The surface this nanobody covers on the bacterial small ribosomal subunit protein bS6 is a stretch of β-sheet and an adjoining loop. The strands display hydrophobic side chains among several arginines, and the loop presents an alanine and a tyrosine. Nothing here has been measured: the structures and all effects on binding are computed predictions.

The target sequence is: MKDFYYETMYILRADLTEEQVEQAIAKYQTLLTEAGAEVQDTQHRGKRRLAYLINKQREGIYVQINYTGDGSQIAPLERALRLSEEVLRFLTVKQEVRPPAPVAVEA

The starting nanobody, our first template, is: QLQLVESGGGLVQAGGSLRLSCTASGSSYEIGWFRQGPGKEREFVAVIETTTGTTYYVDSVKGRFTISRDNAKNTLYLQMNSLKSEDTAVYYCAARLTIISEFSYWGKGTRVTVSS

Backbone model:
Amino acid sequence: MKDFYYETMYILRADLTEEQVEQAIAKYQTLLTEAGAEVQDTQHRGKRRLAYLINKQREGIYVQINYTGDGSQIAPLERALRLSEEVLRFLTVKQEVRPPAPVAVEA
Amino acid sequence: QLQLVESGGGLVQAGGSLRLSCTASGSSYEIGWFRQGPGKEREFVAVIETTTGTTYYVDSVKGRFTISRDNAKNTLYLQMNSLKSEDTAVYYCAARLTIISEFSYWGKGTRVTVSS
């Protein structure tokens, strides 16, 4: 079973309080760990201007979460993000997580 | 290196219709249309998320313009109906590769002129 490296960026409504943002971050981290992923890092990337209006919002709060897993974690995460009223947008990017190749000892 | 080529611009009477096309040489996260009218700054018109097909429009074109994609041809369309003189502009196809990036891939533009 091979793990892959994933990065999910999600954008929260800018009108959330700091406490609400923290609760959302914890919610998605917990969802991933309960699905068997290993969360490597979560970055609050701050309030940023959107490239165009989304649901009349000019800004959003960007959160990046980096995690590893076998891929089974993506569907439930994205379903939760899609159903959440606080989430404006999200994007998951897959990368392979390769262990370093062992150094071969040749005889 | 994503390349975008627009076509379909022209002269059209107010109230008329026109369809713009944009052929893309590769994939992107979002692709859409911006426009620049005489003496104005470039403005957002419409985009489509390539994975979900979700569309977003500036309020001034809602109900009149429809953005769509033909995935087999990697071609983006903008159907513009009920055209008004204020829609006169150079229309640009634009794309971005990630949700956090600015739109950084642009076509050369196609001119649309709406006459009274």

Numbering runs sequentially along each chain and follows no antibody scheme. At the outset, binder Glu30, Phe44, Val47, Tyr56 and Phe103 surround target Tyr52. Binder Ile99, in CDR3, lies against target Met9, Ile11, Arg89, Phe90 and Leu91, while its neighbor Ile100 meets target Met9, Arg48 and Tyr62. Target Arg89 forms salt bridges with binder Glu30 and Glu49.

In the first round, Glu30Thr/Val47Tyr/Arg96Asn, placed in the template, shifts predicted binding sharply for the worse. Glu30 and Val47 originally touch target Tyr52, with the glutamate also hydrogen bonding to it and pairing with target Arg89. Removing Arg96 might relieve repulsion from that same arginine, but the variant has no reliable docking geometry, and the three effects cannot be separated.

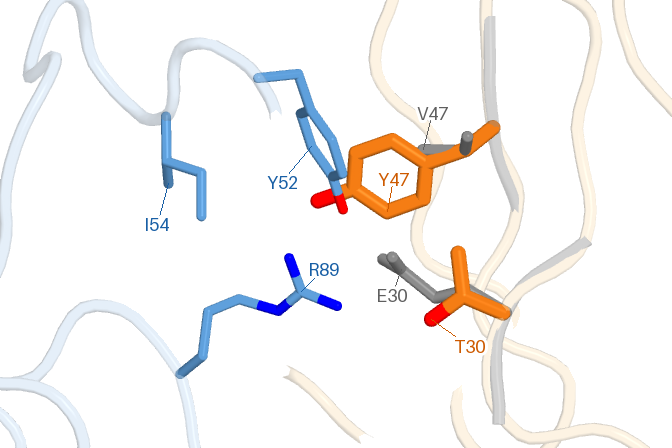
Val47Tyr and Glu30Thr are overlaid on the template pose near target Tyr52, Ile54 and Arg89, with old side chains gray, new ones orange and target residues blue. Dashes in these pictures mark polar contacts in a single prediction; the text goes by what most predictions agree on, which may be fewer bonds.

After Tyr29Trp, the binder is predicted to bind more loosely. The tyrosine hydrogen bonds to target Arg89 and rests on Leu91, whereas the larger indole finds no lasting partner. The binder shifts, and its Glu30 loses both target Tyr52 and Arg89. New hydrogen bonds from binder Glu49 and Arg96 to that tyrosine apparently do not compensate.

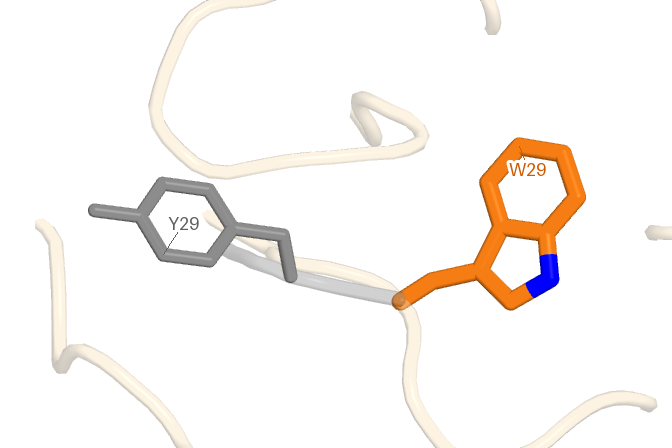
Tyr29Trp is shown with the old binder laid onto the new pose and no target residue near enough to draw.

For Ile99Glu, the computed verdict is detrimental. The isoleucine covers the patch around target Met9, Ile11 and Leu91, and with glutamate the binder cannot be placed with confidence. Burying a carboxylate there probably costs more than nearby target Arg89 can repay.

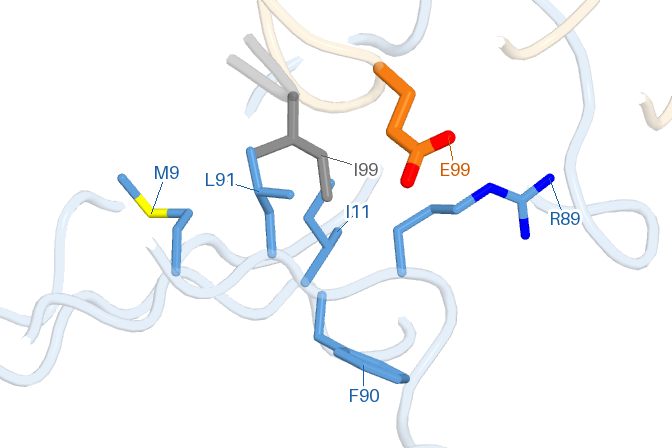
Ile99Glu is shown against target Met9, Ile11, Arg89, Phe90 and Leu91.

Predicted binding under Thr52Ser is improved, and this variant becomes the template. Neither side chain at binder position 52 keeps a contact with the target, and the hydrogen bond from binder Tyr29 to target Arg89 disappears. The contacts do not explain the gain.

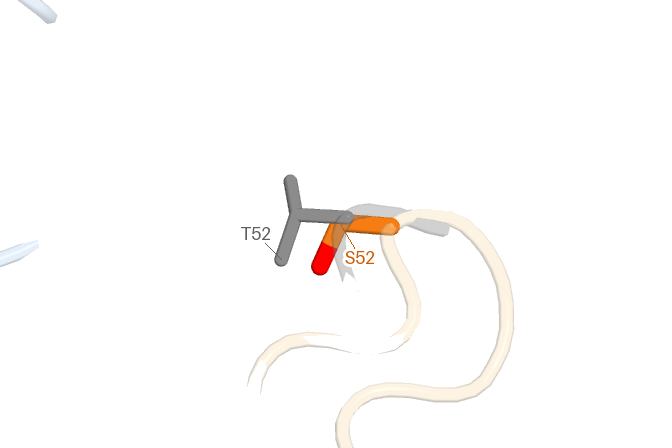
Thr52Ser is shown with no target residue within drawing distance.

Thr54Arg, applied to this template, yields what is expected to be a tighter binder and is carried forward. The threonine has no steady partner, while the longer arginine just brushes target Phe90. Extra reach may help, although so light a touch is a thin explanation.

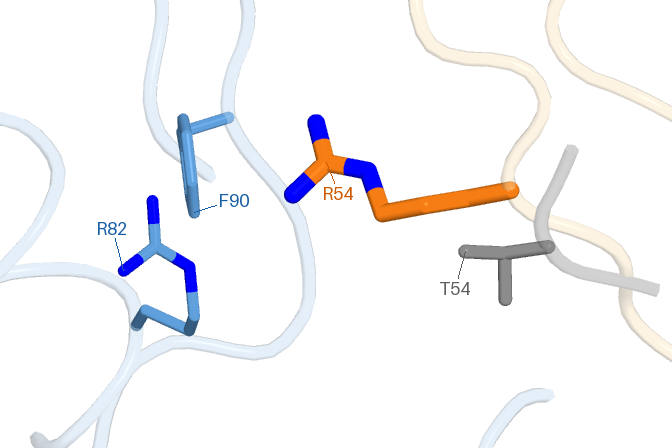
Thr54Arg is shown with target Arg82 and Phe90.

Placing Tyr56Glu/Arg96Val/Ile100Trp in the template moves modelled binding in a strongly unfavorable direction. In the current template, Tyr56 leans on target Arg89, Arg96 grazes target Ala51 and Tyr52, and Ile100 sits against target Arg48 and Tyr62. In the variant the pose shifts: Glu56 forms a salt bridge to target Arg89 and touches Tyr52, Val96 is out of contact, and Trp100 exchanges target Arg48 for Met9 and Arg45. The indole's bulk is a plausible cause, though it is not isolated here.

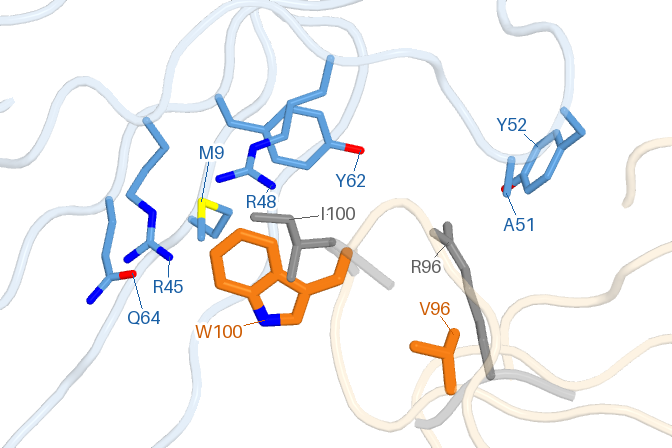
Ile100Trp and Arg96Val are shown among target Met9, Arg45, Arg48, Ala51, Tyr52 and Tyr62.

After Arg96Met/Ile99Tyr/Glu102Ile, the binder is expected to hold far more loosely. These mutations replace the isoleucine on the target's sheet and two charged residues at the rim, where Arg96 skims target Ala51 and Tyr52, and Glu102 skims target Arg49 and Ala51. No dependable pose emerges to show which matters most.

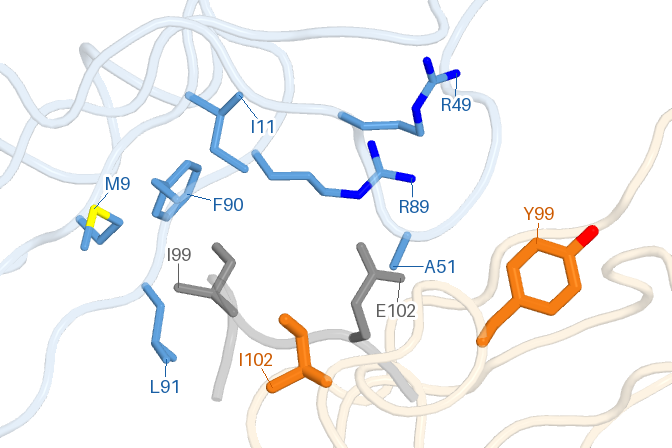
Ile99Tyr and Glu102Ile are overlaid on the template pose near target Met9, Ile11, Arg49, Ala51 and Leu91.

The prediction for Ser101Glu comes out detrimental. Serine and glutamate both make only glancing contact with target Ala51, so the contacts offer no clear reason. A second carboxylate beside binder Glu102 could conceivably disturb CDR3.

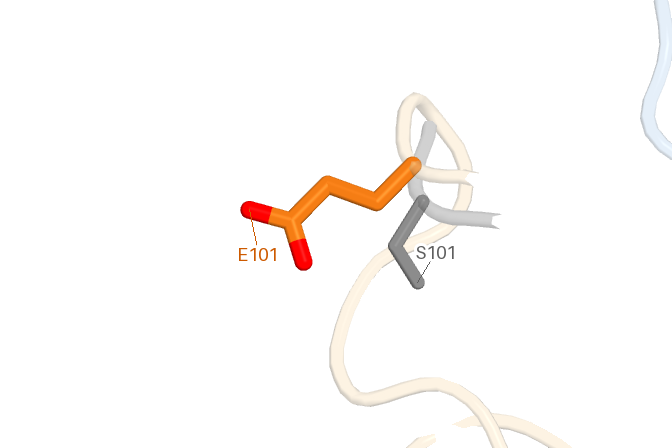
Ser101Glu is shown with no target residue close enough to appear.

Modelled binding under Ile99Arg is severely impaired. Of the isoleucine's broad footprint, the arginine keeps only target Arg89, which brings like charges together. The binder shifts, and its Tyr29, Tyr56 and Ile100 lose target Leu91, Arg89 and Arg48, respectively. Binder Thr98 picks up target Leu91, and binder Arg96 hydrogen bonds to target Tyr52 while also nearing Arg89. Together with the glutamate result, this suggests the patch tolerates neither charge.

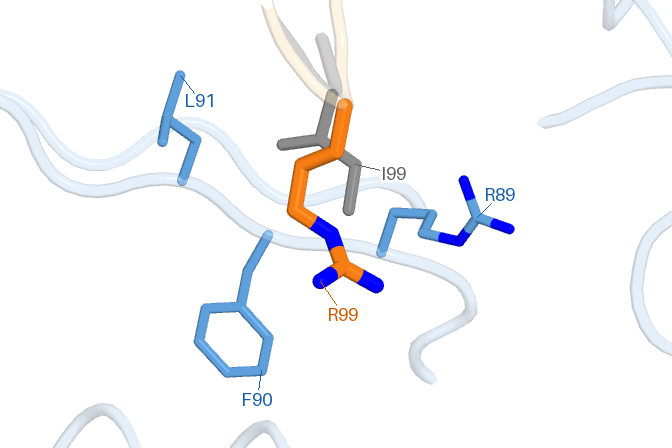
Ile99Arg is shown by target Arg89, Phe90 and Leu91, with the old binder laid onto the new pose.

Arg96Gly/Ile99Asn/Phe103Tyr yields a much looser predicted binder, with no well-defined placement. Glycine removes a side chain that grazes the target's loop, asparagine puts an amide where isoleucine covers the sheet, and tyrosine adds a hydroxyl to the ring lying on target Ala51 and Tyr52. Any of these could contribute.

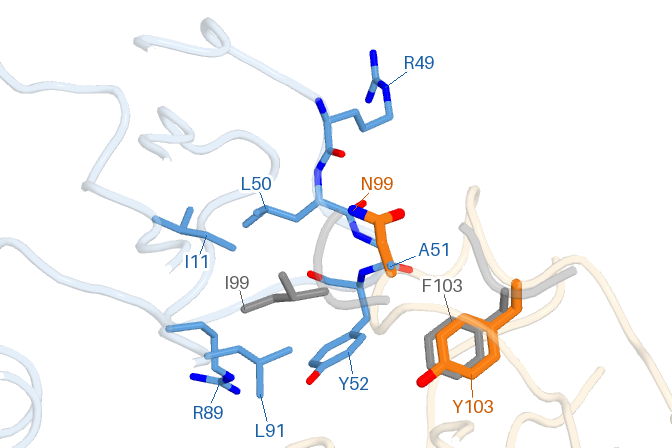
Ile99Asn and Phe103Tyr are overlaid on the template pose near target Ile11, Ala51, Tyr52, Arg89 and Leu91.

Arg54Tyr/Arg96Trp/Ile99Leu, introduced into the template, shifts computed binding far for the worse. Binder Arg54 and Arg96, in light contact with target Phe90 and the target's loop respectively, become bulky aromatics, while leucine changes the branching against the sheet. The complex is too uncertain to read, so we cannot say how leucine would fare alone.

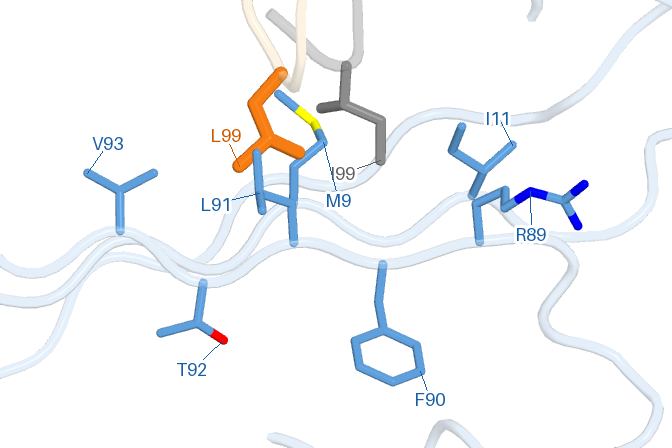
Ile99Leu is overlaid on the template pose by target Met9, Ile11 and Arg89 through Val93.

After Phe103Met, the binder is predicted to bind much more weakly. The phenyl ring spans target Ala51 and Tyr52, but methionine retains only the tyrosine, which binder Phe34 now also touches. A flexible thioether seems a poor substitute for a flat, rigid ring against this loop.

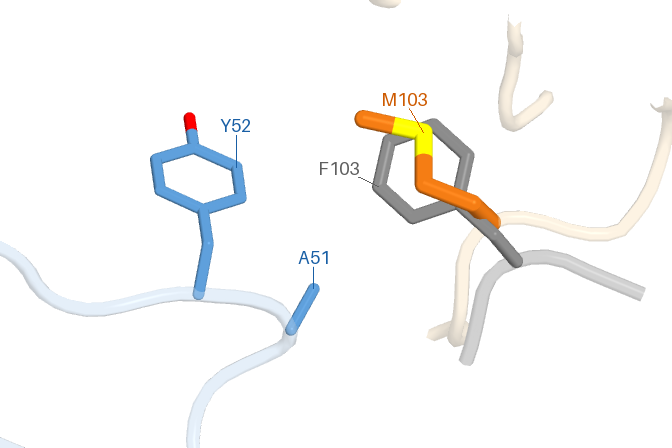
Phe103Met is shown beside target Ala51 and Tyr52.

For Ile100Leu, the modelled verdict is unfavorable. Leucine keeps target Tyr62 and reaches Met9, but lets go of Arg48. Since the two isomers are alike in size and hydrophobicity, the loss probably reflects shape, with the β-branched side chain fitting better.

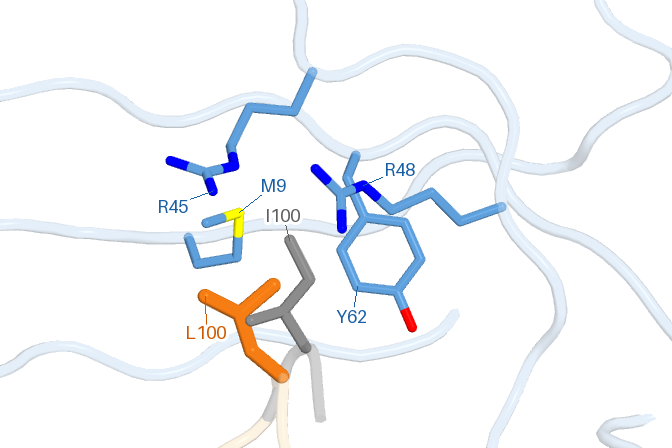
Ile100Leu is shown with target Met9, Arg45, Arg48 and Tyr62.

Predicted binding under Phe103Tyr is greatly impaired. Phenylalanine rests on target Ala51 and Tyr52, and adding just a hydroxyl leaves the binder without a trustworthy pose. There may be neither room nor a polar partner for the oxygen. This mutation could by itself account for the result of the earlier triple that contains it.

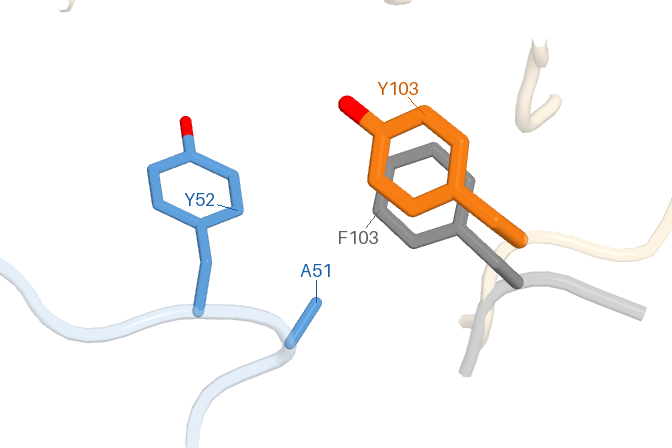
Phe103Tyr is shown next to target Ala51 and Tyr52.

Ile100Phe, applied to the template, yields a far looser binder in the prediction. The ring touches target Met9, Arg45, Tyr62 and Gln64 but loses Arg48, as leucine and tryptophan do. Binder Glu30 regains its salt bridge to target Arg89, while binder Arg96 comes near that same positive charge. A wider footprint apparently cannot replace the isoleucine's fit.

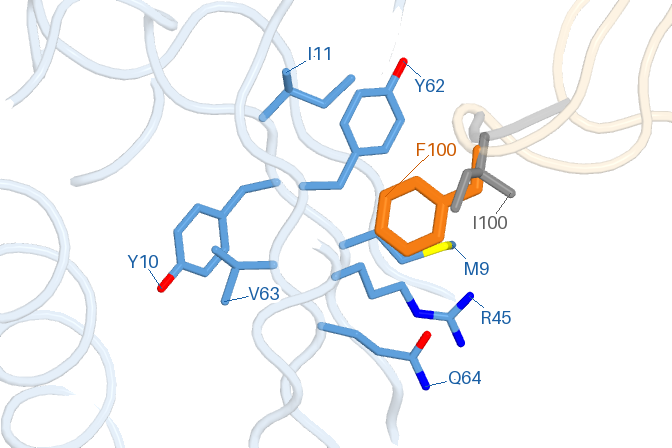
Ile100Phe is shown among target Met9, Ile11, Arg45, Tyr62 and Gln64.

Val47Tyr, placed alone in the template, shifts expected binding very unfavorably. The compact valine forms part of the cradle for target Tyr52, and the variant finds no convincing way to dock. A phenol here probably takes space that the target's ring needs, which may also explain much of the first round.

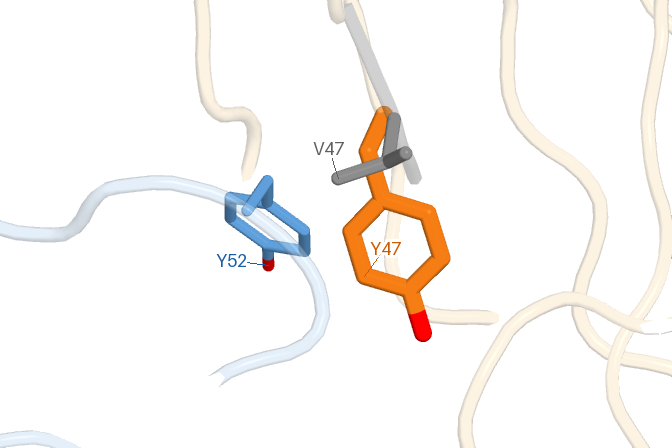
Val47Tyr is overlaid on the template pose beside target Tyr52.

After Glu30Asp/Tyr56Phe/Ile99Val, the binder is computed to bind far more loosely. Each mutation trims a contacting residue: Glu30 hydrogen bonds to target Tyr52, Tyr56 lies on target Arg89, and Ile99 covers the hydrophobic patch. Lost reach is a reasonable guess, but the resulting pose is uncertain and no single mutation can be blamed.

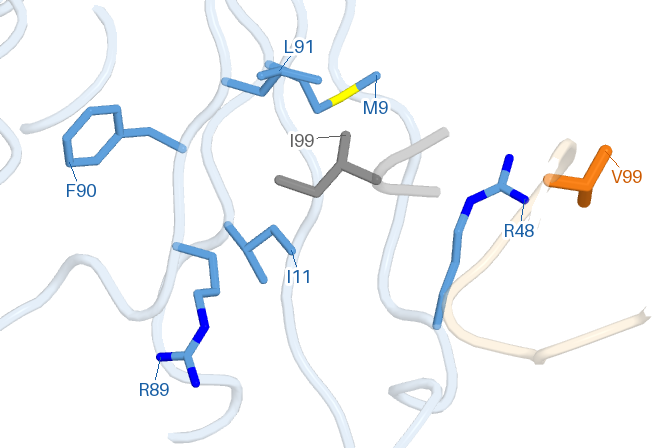
Ile99Val is overlaid on the template pose near target Met9, Ile11, Arg48, Arg89, Phe90 and Leu91.

For Tyr56Gln, the predicted verdict is beneficial, and it joins Ser52 and Arg54 in the template. Where the tyrosine simply leans on target Arg89, glutamine hydrogen bonds to it and also lies against target Tyr52. Binder Arg54 now engages too, hydrogen bonding to target Tyr52 and resting along Arg89. The slimmer, neutral amide may both supply a polar partner and make room for its neighbor.

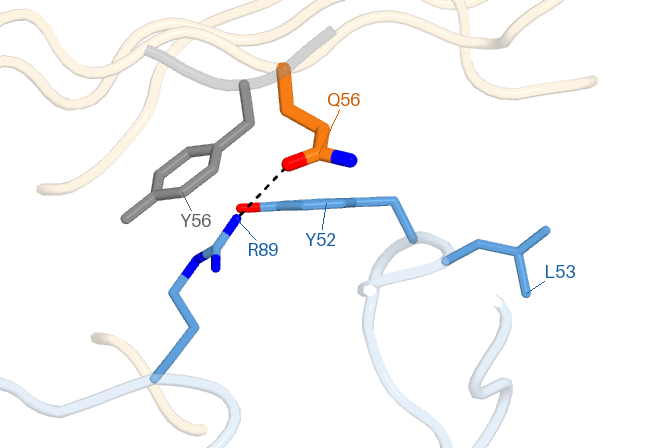
Tyr56Gln is shown with target Tyr52, Leu53 and Arg89.

Modelled binding under Thr51Arg/Thr98Ser/Ile99Phe is improved, and all three mutations are kept. Binder positions 51 and 98 have no persistent target contact before or after. Phe99 preserves the isoleucine's contacts with target Met9, Ile11, Arg89, Phe90 and Leu91 and extends to Tyr62, while binder Arg96 settles onto target Ala51. Fuller coverage of the sheet is the likeliest explanation, although phenylalanine is not tested alone.

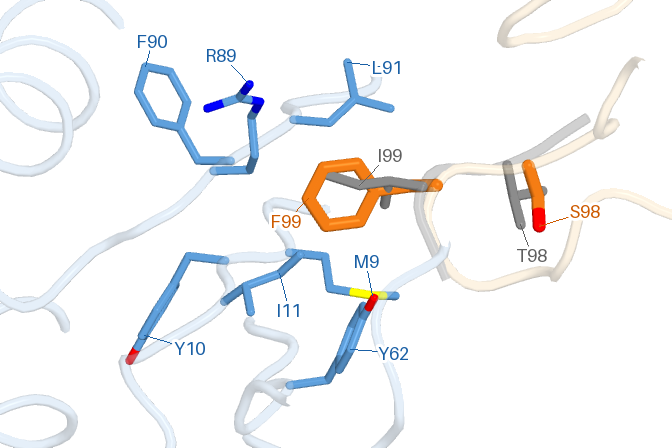
Ile99Phe and Thr98Ser are shown against target Met9, Ile11, Tyr62, Arg89, Phe90 and Leu91.

The best design overall carries Thr51Arg/Thr52Ser/Thr54Arg/Tyr56Gln/Thr98Ser/Ile99Phe. It is predicted to bind far better than the starting nanobody, and its interface is modelled with confidence.

Its sequence is: QLQLVESGGGLVQAGGSLRLSCTASGSSYEIGWFRQGPGKEREFVAVIETRSGRTQYVDSVKGRFTISRDNAKNTLYLQMNSLKSEDTAVYYCAARLSFISEFSYWGKGTRVTVSS

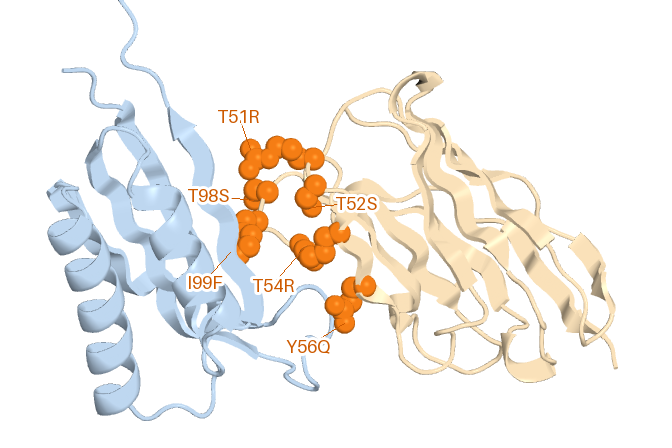
The whole final complex is shown with the target pale blue, the binder pale orange and side chains that differ from the start as orange spheres.

Against bS6, the predictions favor a binder that encloses target Tyr52 closely and covers the neighboring sheet with well-fitted hydrophobic side chains. Around that tyrosine, the best design retains binder Glu30 as a hydrogen bond partner, with Phe44, Val47 and Phe103 as nonpolar walls. Binder position 47 does much better with compact valine than with tyrosine, and position 103 with a plain phenyl ring than with methionine or tyrosine.

On the sheet, the predictions favor isoleucine or phenylalanine at binder position 99, isoleucine over leucine or phenylalanine at 100, and tyrosine over tryptophan at 29, against target Leu91. Between target Tyr52 and Arg89 they favor long polar side chains that can touch both, as binder Gln56 and Arg54 do, even though the latter brings like charges close. They also prefer serine to threonine at binder position 52, for no visible reason. The changes they disfavor in the binder are a charge of either sign at 99, glutamate at 101, and added bulk at 47, 100 or 103.